Researcher: What surface does this 72-residue minibinder cover on its target, a DUF35 domain-containing protein from Actinomycetes?

Target: MTTEPLPLDDLTDPVVLWRASDGEPARLLGSRCRTCDARAFPSRSLCFGCLGTDLEPLALGPAGVLYSYSTVRVSASRAVPYTLGYVDLPEGPRVLAELGGDPDRYRPDQPVHLAVAADGSWSFVPAEEAPHE

Starting binder: RSRREELREALRERARENGYDLEEDFSAPQIEFAIEYLDAQGPGMPATEEDLRFALSLLRAFRGSEMEFHHR

Modelled complex:
Amino acid sequence: MTTEPLPLDDLTDPVVLWRASDGEPARLLGSRCRTCDARAFPSRSLCFGCLGTDLEPLALGPAGVLYSYSTVRVSASRAVPYTLGYVDLPEGPRVLAELGGDPDRYRPDQPVHLAVAADGSWSFVPAEEAPHE
Amino acid sequence: RSRREELREALRERARENGYDLEEDFSAPQIEFAIEYLDAQGPGMPATEEDLRFALSLLRAFRGSEMEFHHR
């Protein structure tokens, strides 16, 4: 029996971030099937819609809409509190993400925006807390 | 049988293989949160082994927690 890592420890890993250039906002990097247009995050090598392999990179966000969320305040395995949410991105994917900011200010359908911390980890925060644009 | 019922059954079997009774060991909001993950990964497709592993890891992380799953 092998010890299973907790996938939540990898949730905010910057490997999924992408920038067009150093001066541009960070985005998430997923994939698009060129055959059937199925769109996924994280990137896939096998299309969930048609099982094909002709996939290309797809930049996502940085703006999204919070579909649902939960705050965990008691945990034996991770520092608390932490908030997880499902964020709808305009390109199609619904993304599981950590949510930053005050956990008491979230509500369904709230605009949210990708944020990248100094250590490179990423989350979504309320759009009103992100740079104005 | 609906897509979400199929996902719940797959998650129940994965949980059983790892020593959990899904409905006794996890709360309804915890289960609902995990099913939402599965549903998001491949609309219209069976859950993959990797996705089920991640969904069970969410449940394990939530075990013993108090959770309200806030949705529309």
């Amino acid at each position: 029996m092998t010890t299973e890592p907790l996938p939540l420890d990898d949730l905010t890993d910057p490997v999924v971030l992408w920038r067009a250039s150093d001066g541009e906002p960070a985005r998430l990097l997923g994939s698009r099937c060129r055959t059937c247009d199925a769109r996924a995050f994280p990137s896939r090598s096998l299309c969930f819609g048609c099982l094909g392999t002709d996939l290309e990179p797809l930049a996502l966000g940085p703006a999204g809409v919070l579909y649902s969320y939960s705050t965990v305040r008691v945990s034996a395995s991770r520092a608390v509190p932490y908030t997880l949410g499902y964020v709808d991105l305009p390109e199609g994917p619904r993304v599981l993400a950590e949510l930053g900011g005050d956990p008491d200010r979230y509500r369904p359908d709230q605009p949210v925006h990708l944020a990248v911390a100094a250590d490179g980890s990423w989350s979504f925060v309320p759009a009103e807390e992100a740079p104005h644009e | 049988r609906s897509r979400r019922e199929e996902l719940r059954e797959a998650l129940r079997e994965r949980a059983r293989e790892n020593g959990y009774d899904l409905e006794e060991d996890f709360s309804a909001p915890q289960i609902e949160f995990a099913i939402e993950y599965l549903d998001a990964q491949g609309p219209g497709m069976p859950a993959t082994e990797e996705d089920l592993r991640f969904a069970l890891s969410l449940l394990r992380a939530f075990r013993g927690s108090e959770m309200e799953f806030h949705h529309r």

Modeller: It covers several β-strands, nearby loops and a stretch near the target's N-terminus, using two helices and a strand of its own. All structures and binding effects here are computed, not measured in a laboratory.

Researcher: Binder E36 touches target Y86 and salt-bridges R94, E68's backbone hydrogen-bonds to target S70, and A61 and G64 only graze the surface. What's E36->K/A61->V/G64->N/E68->Q likely to do to binding?

Modeller: Likely diminish it. Q68 adds hydrogen bonds to target T71 and R73, and V61 reaches target L6, but K36 loses the salt bridge. Placing lysine near arginine may outweigh those gains.

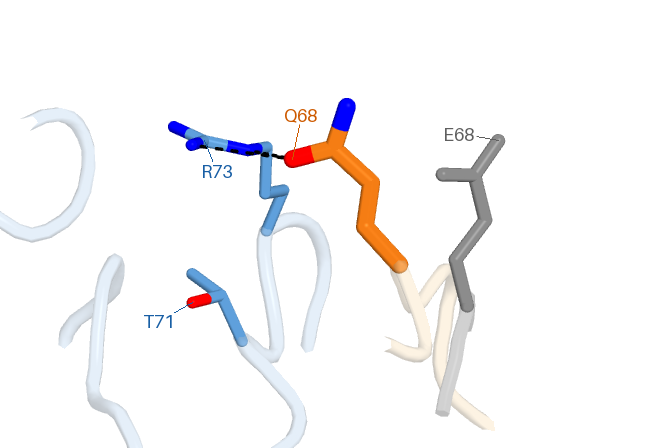
E68->Q beside target T71 and R73, with the old side chain gray, the new one orange and target residues blue. Throughout, dashed lines are the polar contacts of just the one model drawn; a bond that most other predictions lack is treated as absent in the text.

Researcher: Binder H71 rests on target S68. If I introduce H71->I, does binding go down?

Modeller: No, it's predicted to hold steady. Isoleucine also touches target Y67, apparently to little effect, so the starting sequence remains the working design.

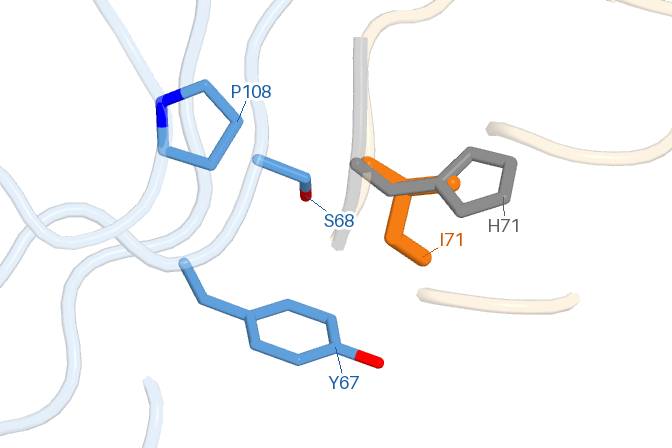
H71->I with target Y67, S68 and P108.

Researcher: Binder F54 touches target P7 and L96, while M67, H70 and H71 meet target S70, Y69 and S68 respectively. Is F54->L/M67->F/H70->Y/H71->F predicted to strengthen or weaken binding?

Modeller: Predicted to weaken it greatly, leaving no reliable bound arrangement. Larger rings might crowd the strand pairing, but no single swap can be blamed.

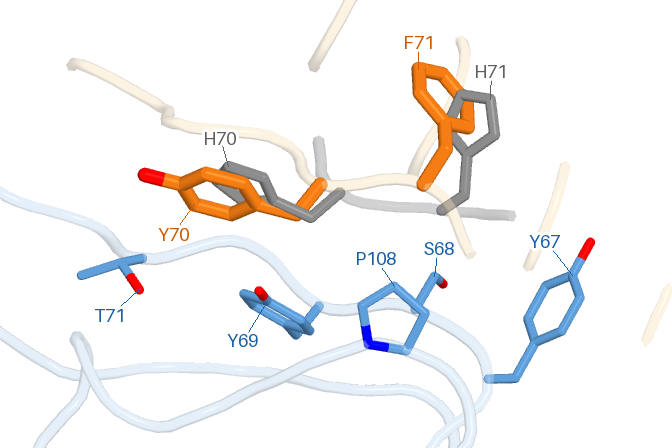
H70->Y/H71->F with target Y67, S68 and Y69.

Researcher: Binder F33 nestles among target S70, L84, Y86 and L96. R60 and R72 salt-bridge target E4 and D109, and E68 bonds to target S70. How does F33->L/R60->F/E68->F/R72->K change affinity?

Modeller: Probably lowers it sharply. This candidate's placement is uncertain, and either the lost ring at 33 or the altered charges could be responsible.

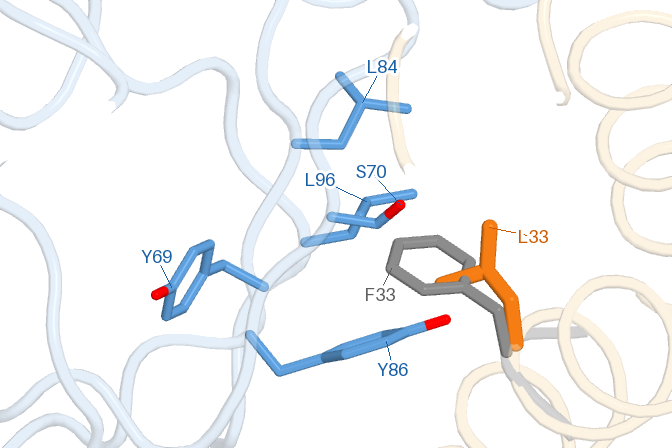
F33->L laid onto the earlier design's pose, with target S70, L84, Y86 and L96.

Researcher: What's F33->L alone likely to do in that same pocket?

Modeller: Likely diminish binding severely, again without a dependable pose. This second-helix swap is damaging by itself, presumably because leucine, though hydrophobic, cannot replace a broad, flat ring.

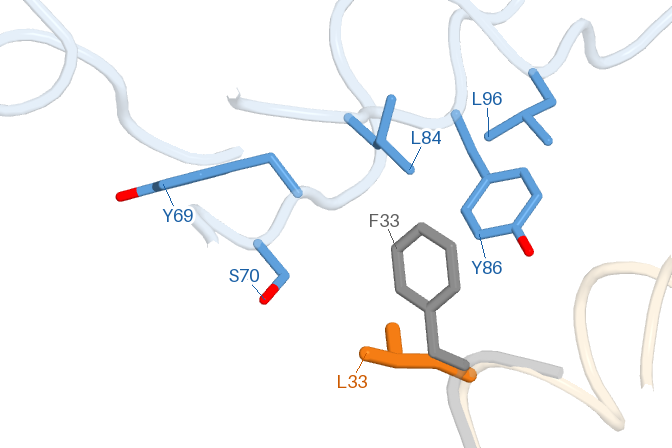
F33->L alone, overlaid on the earlier pose near target Y69, L84, Y86 and L96.

Researcher: F33->Y keeps a ring there, and A61->L enlarges a residue skimming target L8 and S77. With both, does binding go down?

Modeller: Yes, predicted binding drops steeply. L61 packs against target L8. Y33 hydrogen-bonds to the backbones of target S70 and L84 but stops packing against L84 and L96. Its hydroxyl may suit this greasy pocket poorly, though L61 could contribute.

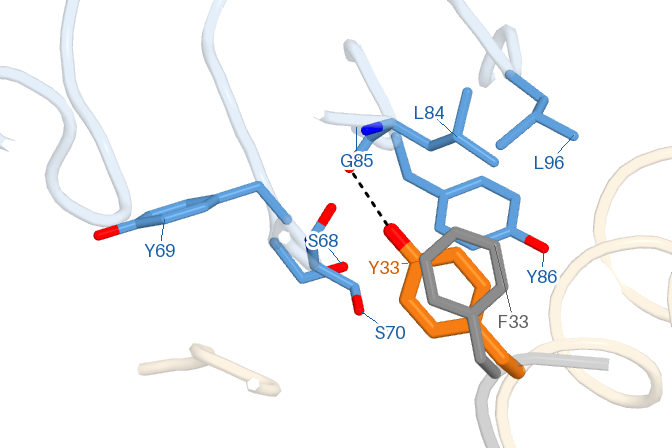
F33->Y with target S70, L84, Y86 and L96.

Researcher: Is A61->E, at that same lightly engaged third-helix position, predicted to strengthen or weaken binding?

Modeller: Predicted to strengthen it, and this becomes the working design. E61 lies along target L6, P7 and L8, hydrogen-bonds to S77 and salt-bridges R78. Glutamate seems to reach polar partners that alanine cannot. The binder's strand also gains backbone bonds to target T71 and R73.

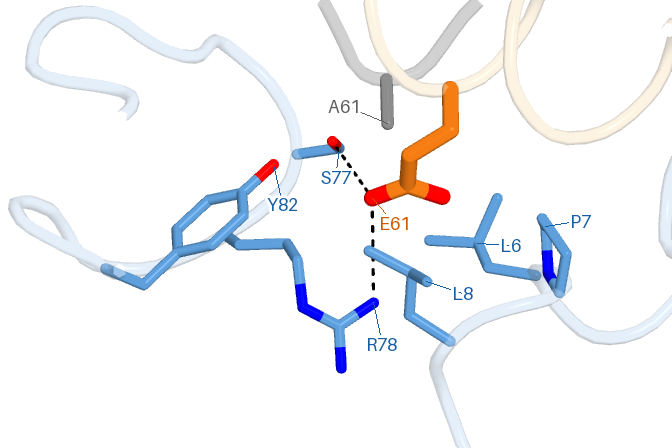
A61->E with target L6, P7, L8, S77 and R78.

Researcher: Binder A40 touches target R94, and E66 pairs with the backbone of target R73 and V74. How does A40->Y/E66->L change affinity?

Modeller: Probably lowers it substantially. L66 keeps the pairing and Y40 adds target G92 and P93, but binder Y37 loses target L96. The bulky tyrosine may displace the helix, or E66's charge may matter.

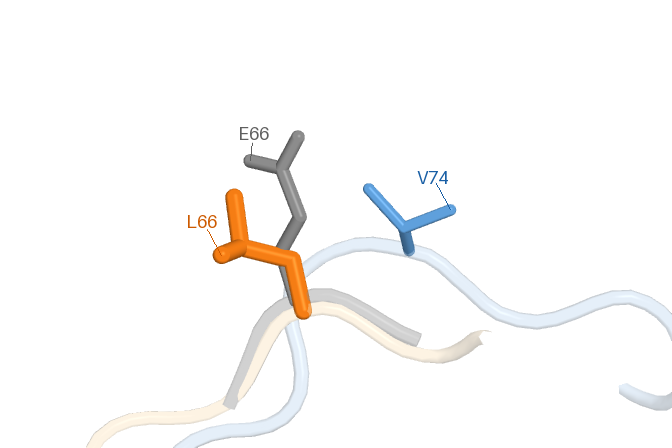
E66->L with target V74.

Researcher: P43, in a binder loop, sits against target F48. What's P43->Q likely to do?

Modeller: Likely diminish binding. Glutamine leaves F48 and merely brushes target R39. Proline plausibly supplies both a rigid turn and a nonpolar face for the aromatic ring.

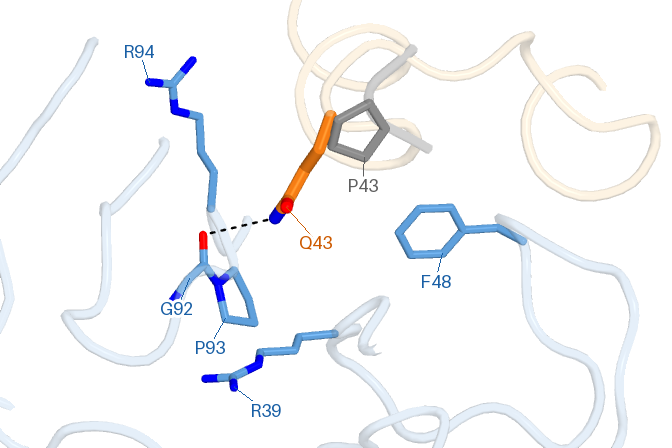
P43->Q with target R39 and F48.

Researcher: M67, on the binder's strand, contacts target S70 and V72. If I introduce M67->I, does binding go down?

Modeller: Yes, it's expected to drop. Isoleucine retains only V72, and its branched side chain may fit less readily than long, flexible methionine.

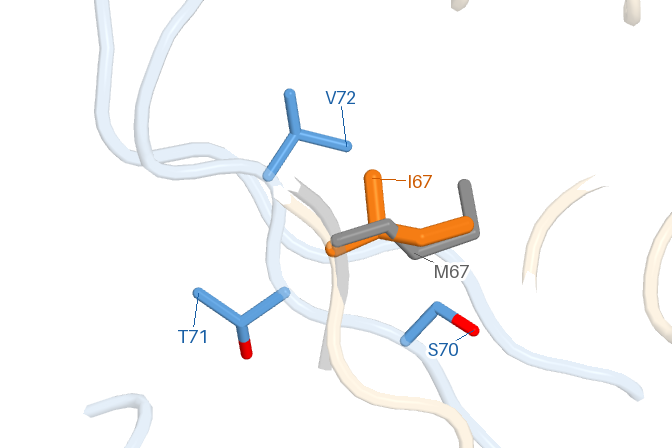
M67->I with target S70, T71 and V72.

Researcher: Binder L58 grazes target P7 and L8, E61 bonds to target S77 and R78, F62 covers target V72 and L84, and H70 pairs with target Y69. Should L58->I/E61->M/F62->Y/H70->Y strengthen or weaken binding?

Modeller: It's predicted to weaken it greatly, and no trustworthy pose emerges. Removing E61's carboxylate or bringing a hydroxyl to F62's hydrophobic patch could hurt, but the effects can't be separated.

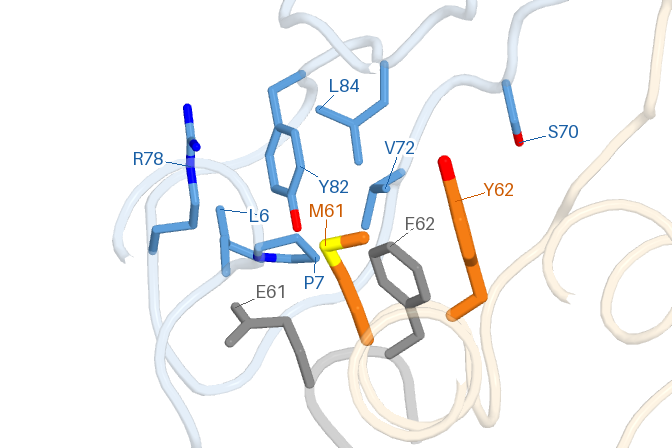
E61->M/F62->Y with target L6, V72, R78 and L84.

Researcher: Binder F54 now leans on target P7. How does F54->I change affinity?

Modeller: Probably lowers it. Isoleucine makes no lasting target contact, suggesting this third-helix position needs the ring's reach.

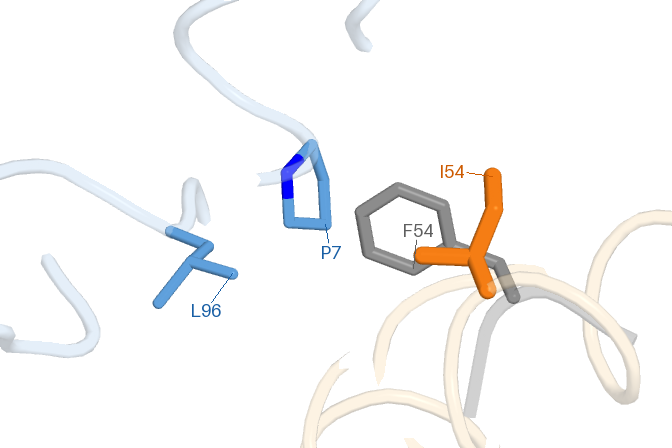
F54->I with target P7 and L96.

Researcher: Binder E66 pairs with target R73 and V74, and F69 touches target S68. What's E66->K/F69->W likely to do?

Modeller: Likely diminish binding. W69 adds target Y86, but K66 loses the backbone pairing. Repulsion from target R73 may loosen that end of the strand, although tryptophan could share the blame.

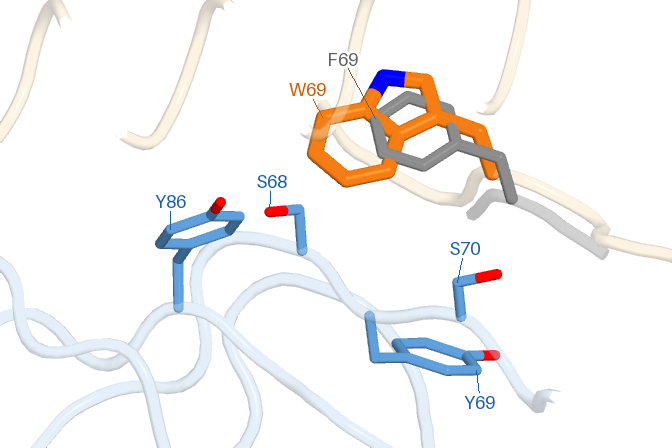
F69->W with target S68 and Y86.

Researcher: Binder M45 touches target F48, while E68 bonds to target S70 and T71 and salt-bridges R73. If I introduce M45->F/E68->D, does binding go down?

Modeller: No, predicted binding goes up, and both swaps join the working design. F45 covers target F48 and G49. D68 trades the salt bridge for packing and another hydrogen bond at target T71. Aromatic packing, the shorter acid's fit, or both may help.

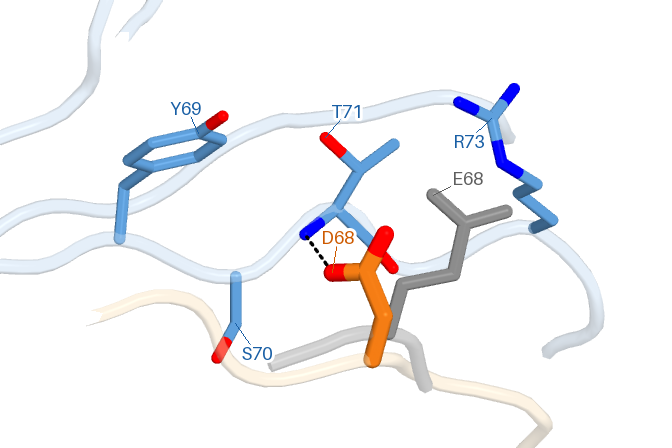
E68->D with target S70, T71 and R73.

Researcher: Binder D51 salt-bridges target R44, G42 skims target F48, S57 has no stable partner, and H71 now only brushes the target around S68. Is G42->E/D51->S/S57->T/H71->L predicted to strengthen or weaken binding?

Modeller: Predicted to strengthen it, so all four carry forward. E42 takes over the salt bridge to target R44 and packs against R44 and F48, while binder S51, T57 and L71 hardly engage. The loop may be a better home for the acid, though that change isn't isolated.

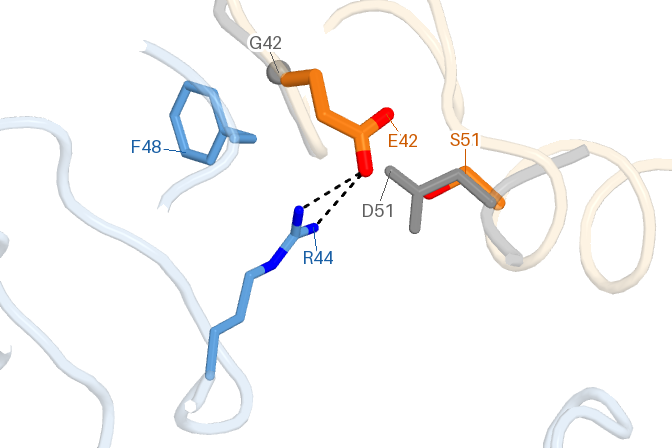
G42->E/D51->S with target R44 and F48.

Researcher: Binder F33 fills its pocket, R53 touches target P5, E61 meets target L8 and S77, and D68 bonds to target S70, T71 and R73. How does F33->V/R53->M/E61->M/D68->E change affinity?

Modeller: Probably lowers it a great deal. V33 keeps only a backbone bond to target Y86, both methionines largely disengage, and E68 loses target S70. An underfilled pocket would agree with F33->L, but the other losses may add to it.

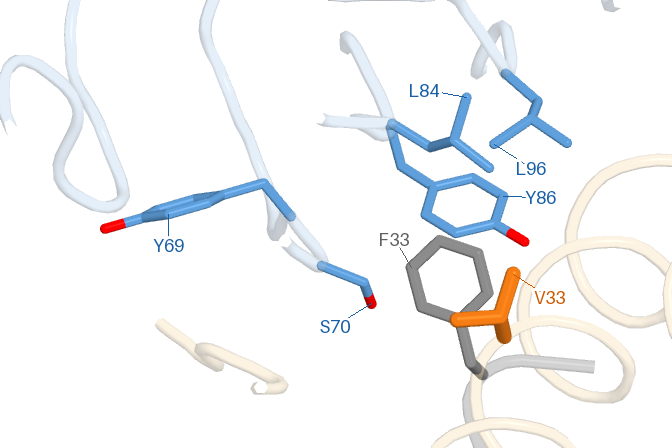
F33->V with target Y69, L84, Y86 and L96.

Researcher: Binder T57 lightly contacts target P5 and L6. What's T57->M likely to do to binding?

Modeller: Likely nothing. Methionine finds no consistent partner, suggesting a peripheral position, and the working design keeps threonine.

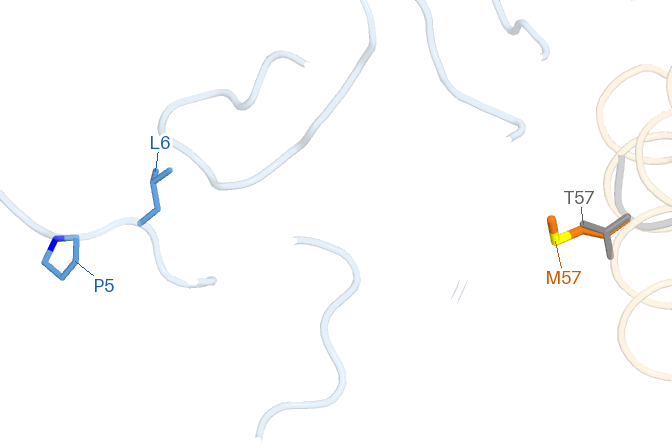
T57->M with target P5 and L6.

Researcher: Which candidate is best overall?

Modeller: The one carrying G42->E/M45->F/D51->S/S57->T/A61->E/E68->D/H71->L. It is predicted to bind far better than the start, with a confidently modelled interface.

Final binder: RSRREELREALRERARENGYDLEEDFSAPQIEFAIEYLDAQEPGFPATEESLRFALTLLREFRGSEMDFHLR

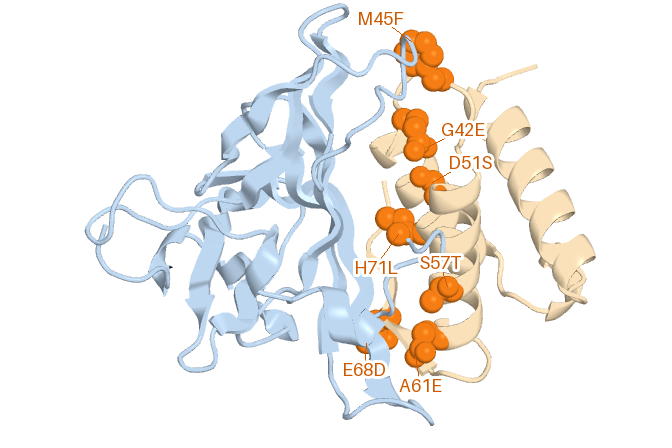
The final complex, with the target pale blue, the binder pale orange and side chains that differ from the start as orange spheres.

Researcher: So what does this target want from a binder?

Modeller: The predictions favor phenylalanine at binder position 33, against target L84, Y86 and L96. Every candidate replacing it fares far worse. Around it, they favor the reach of binder F54, flexible M67 against target V72, and nonpolar P43 and F45 against target F48. The binder's strand, from 66 to 70, pairs backbone to backbone with the target's.

They also favor well-placed acids. The clearest case is binder E61 by target S77. Binder E36, E42 and D68 face target R94, R44 and R73 respectively, though their support comes from combined swaps. Binder positions 57 and 71 appear tolerant.

Avoid shrinking F33, substituting isoleucine at 54 or 67, or trading P43 for glutamine. More tentatively, the predictions discourage a hydroxyl at 33, bulk at 40, and lysines facing the target's arginines.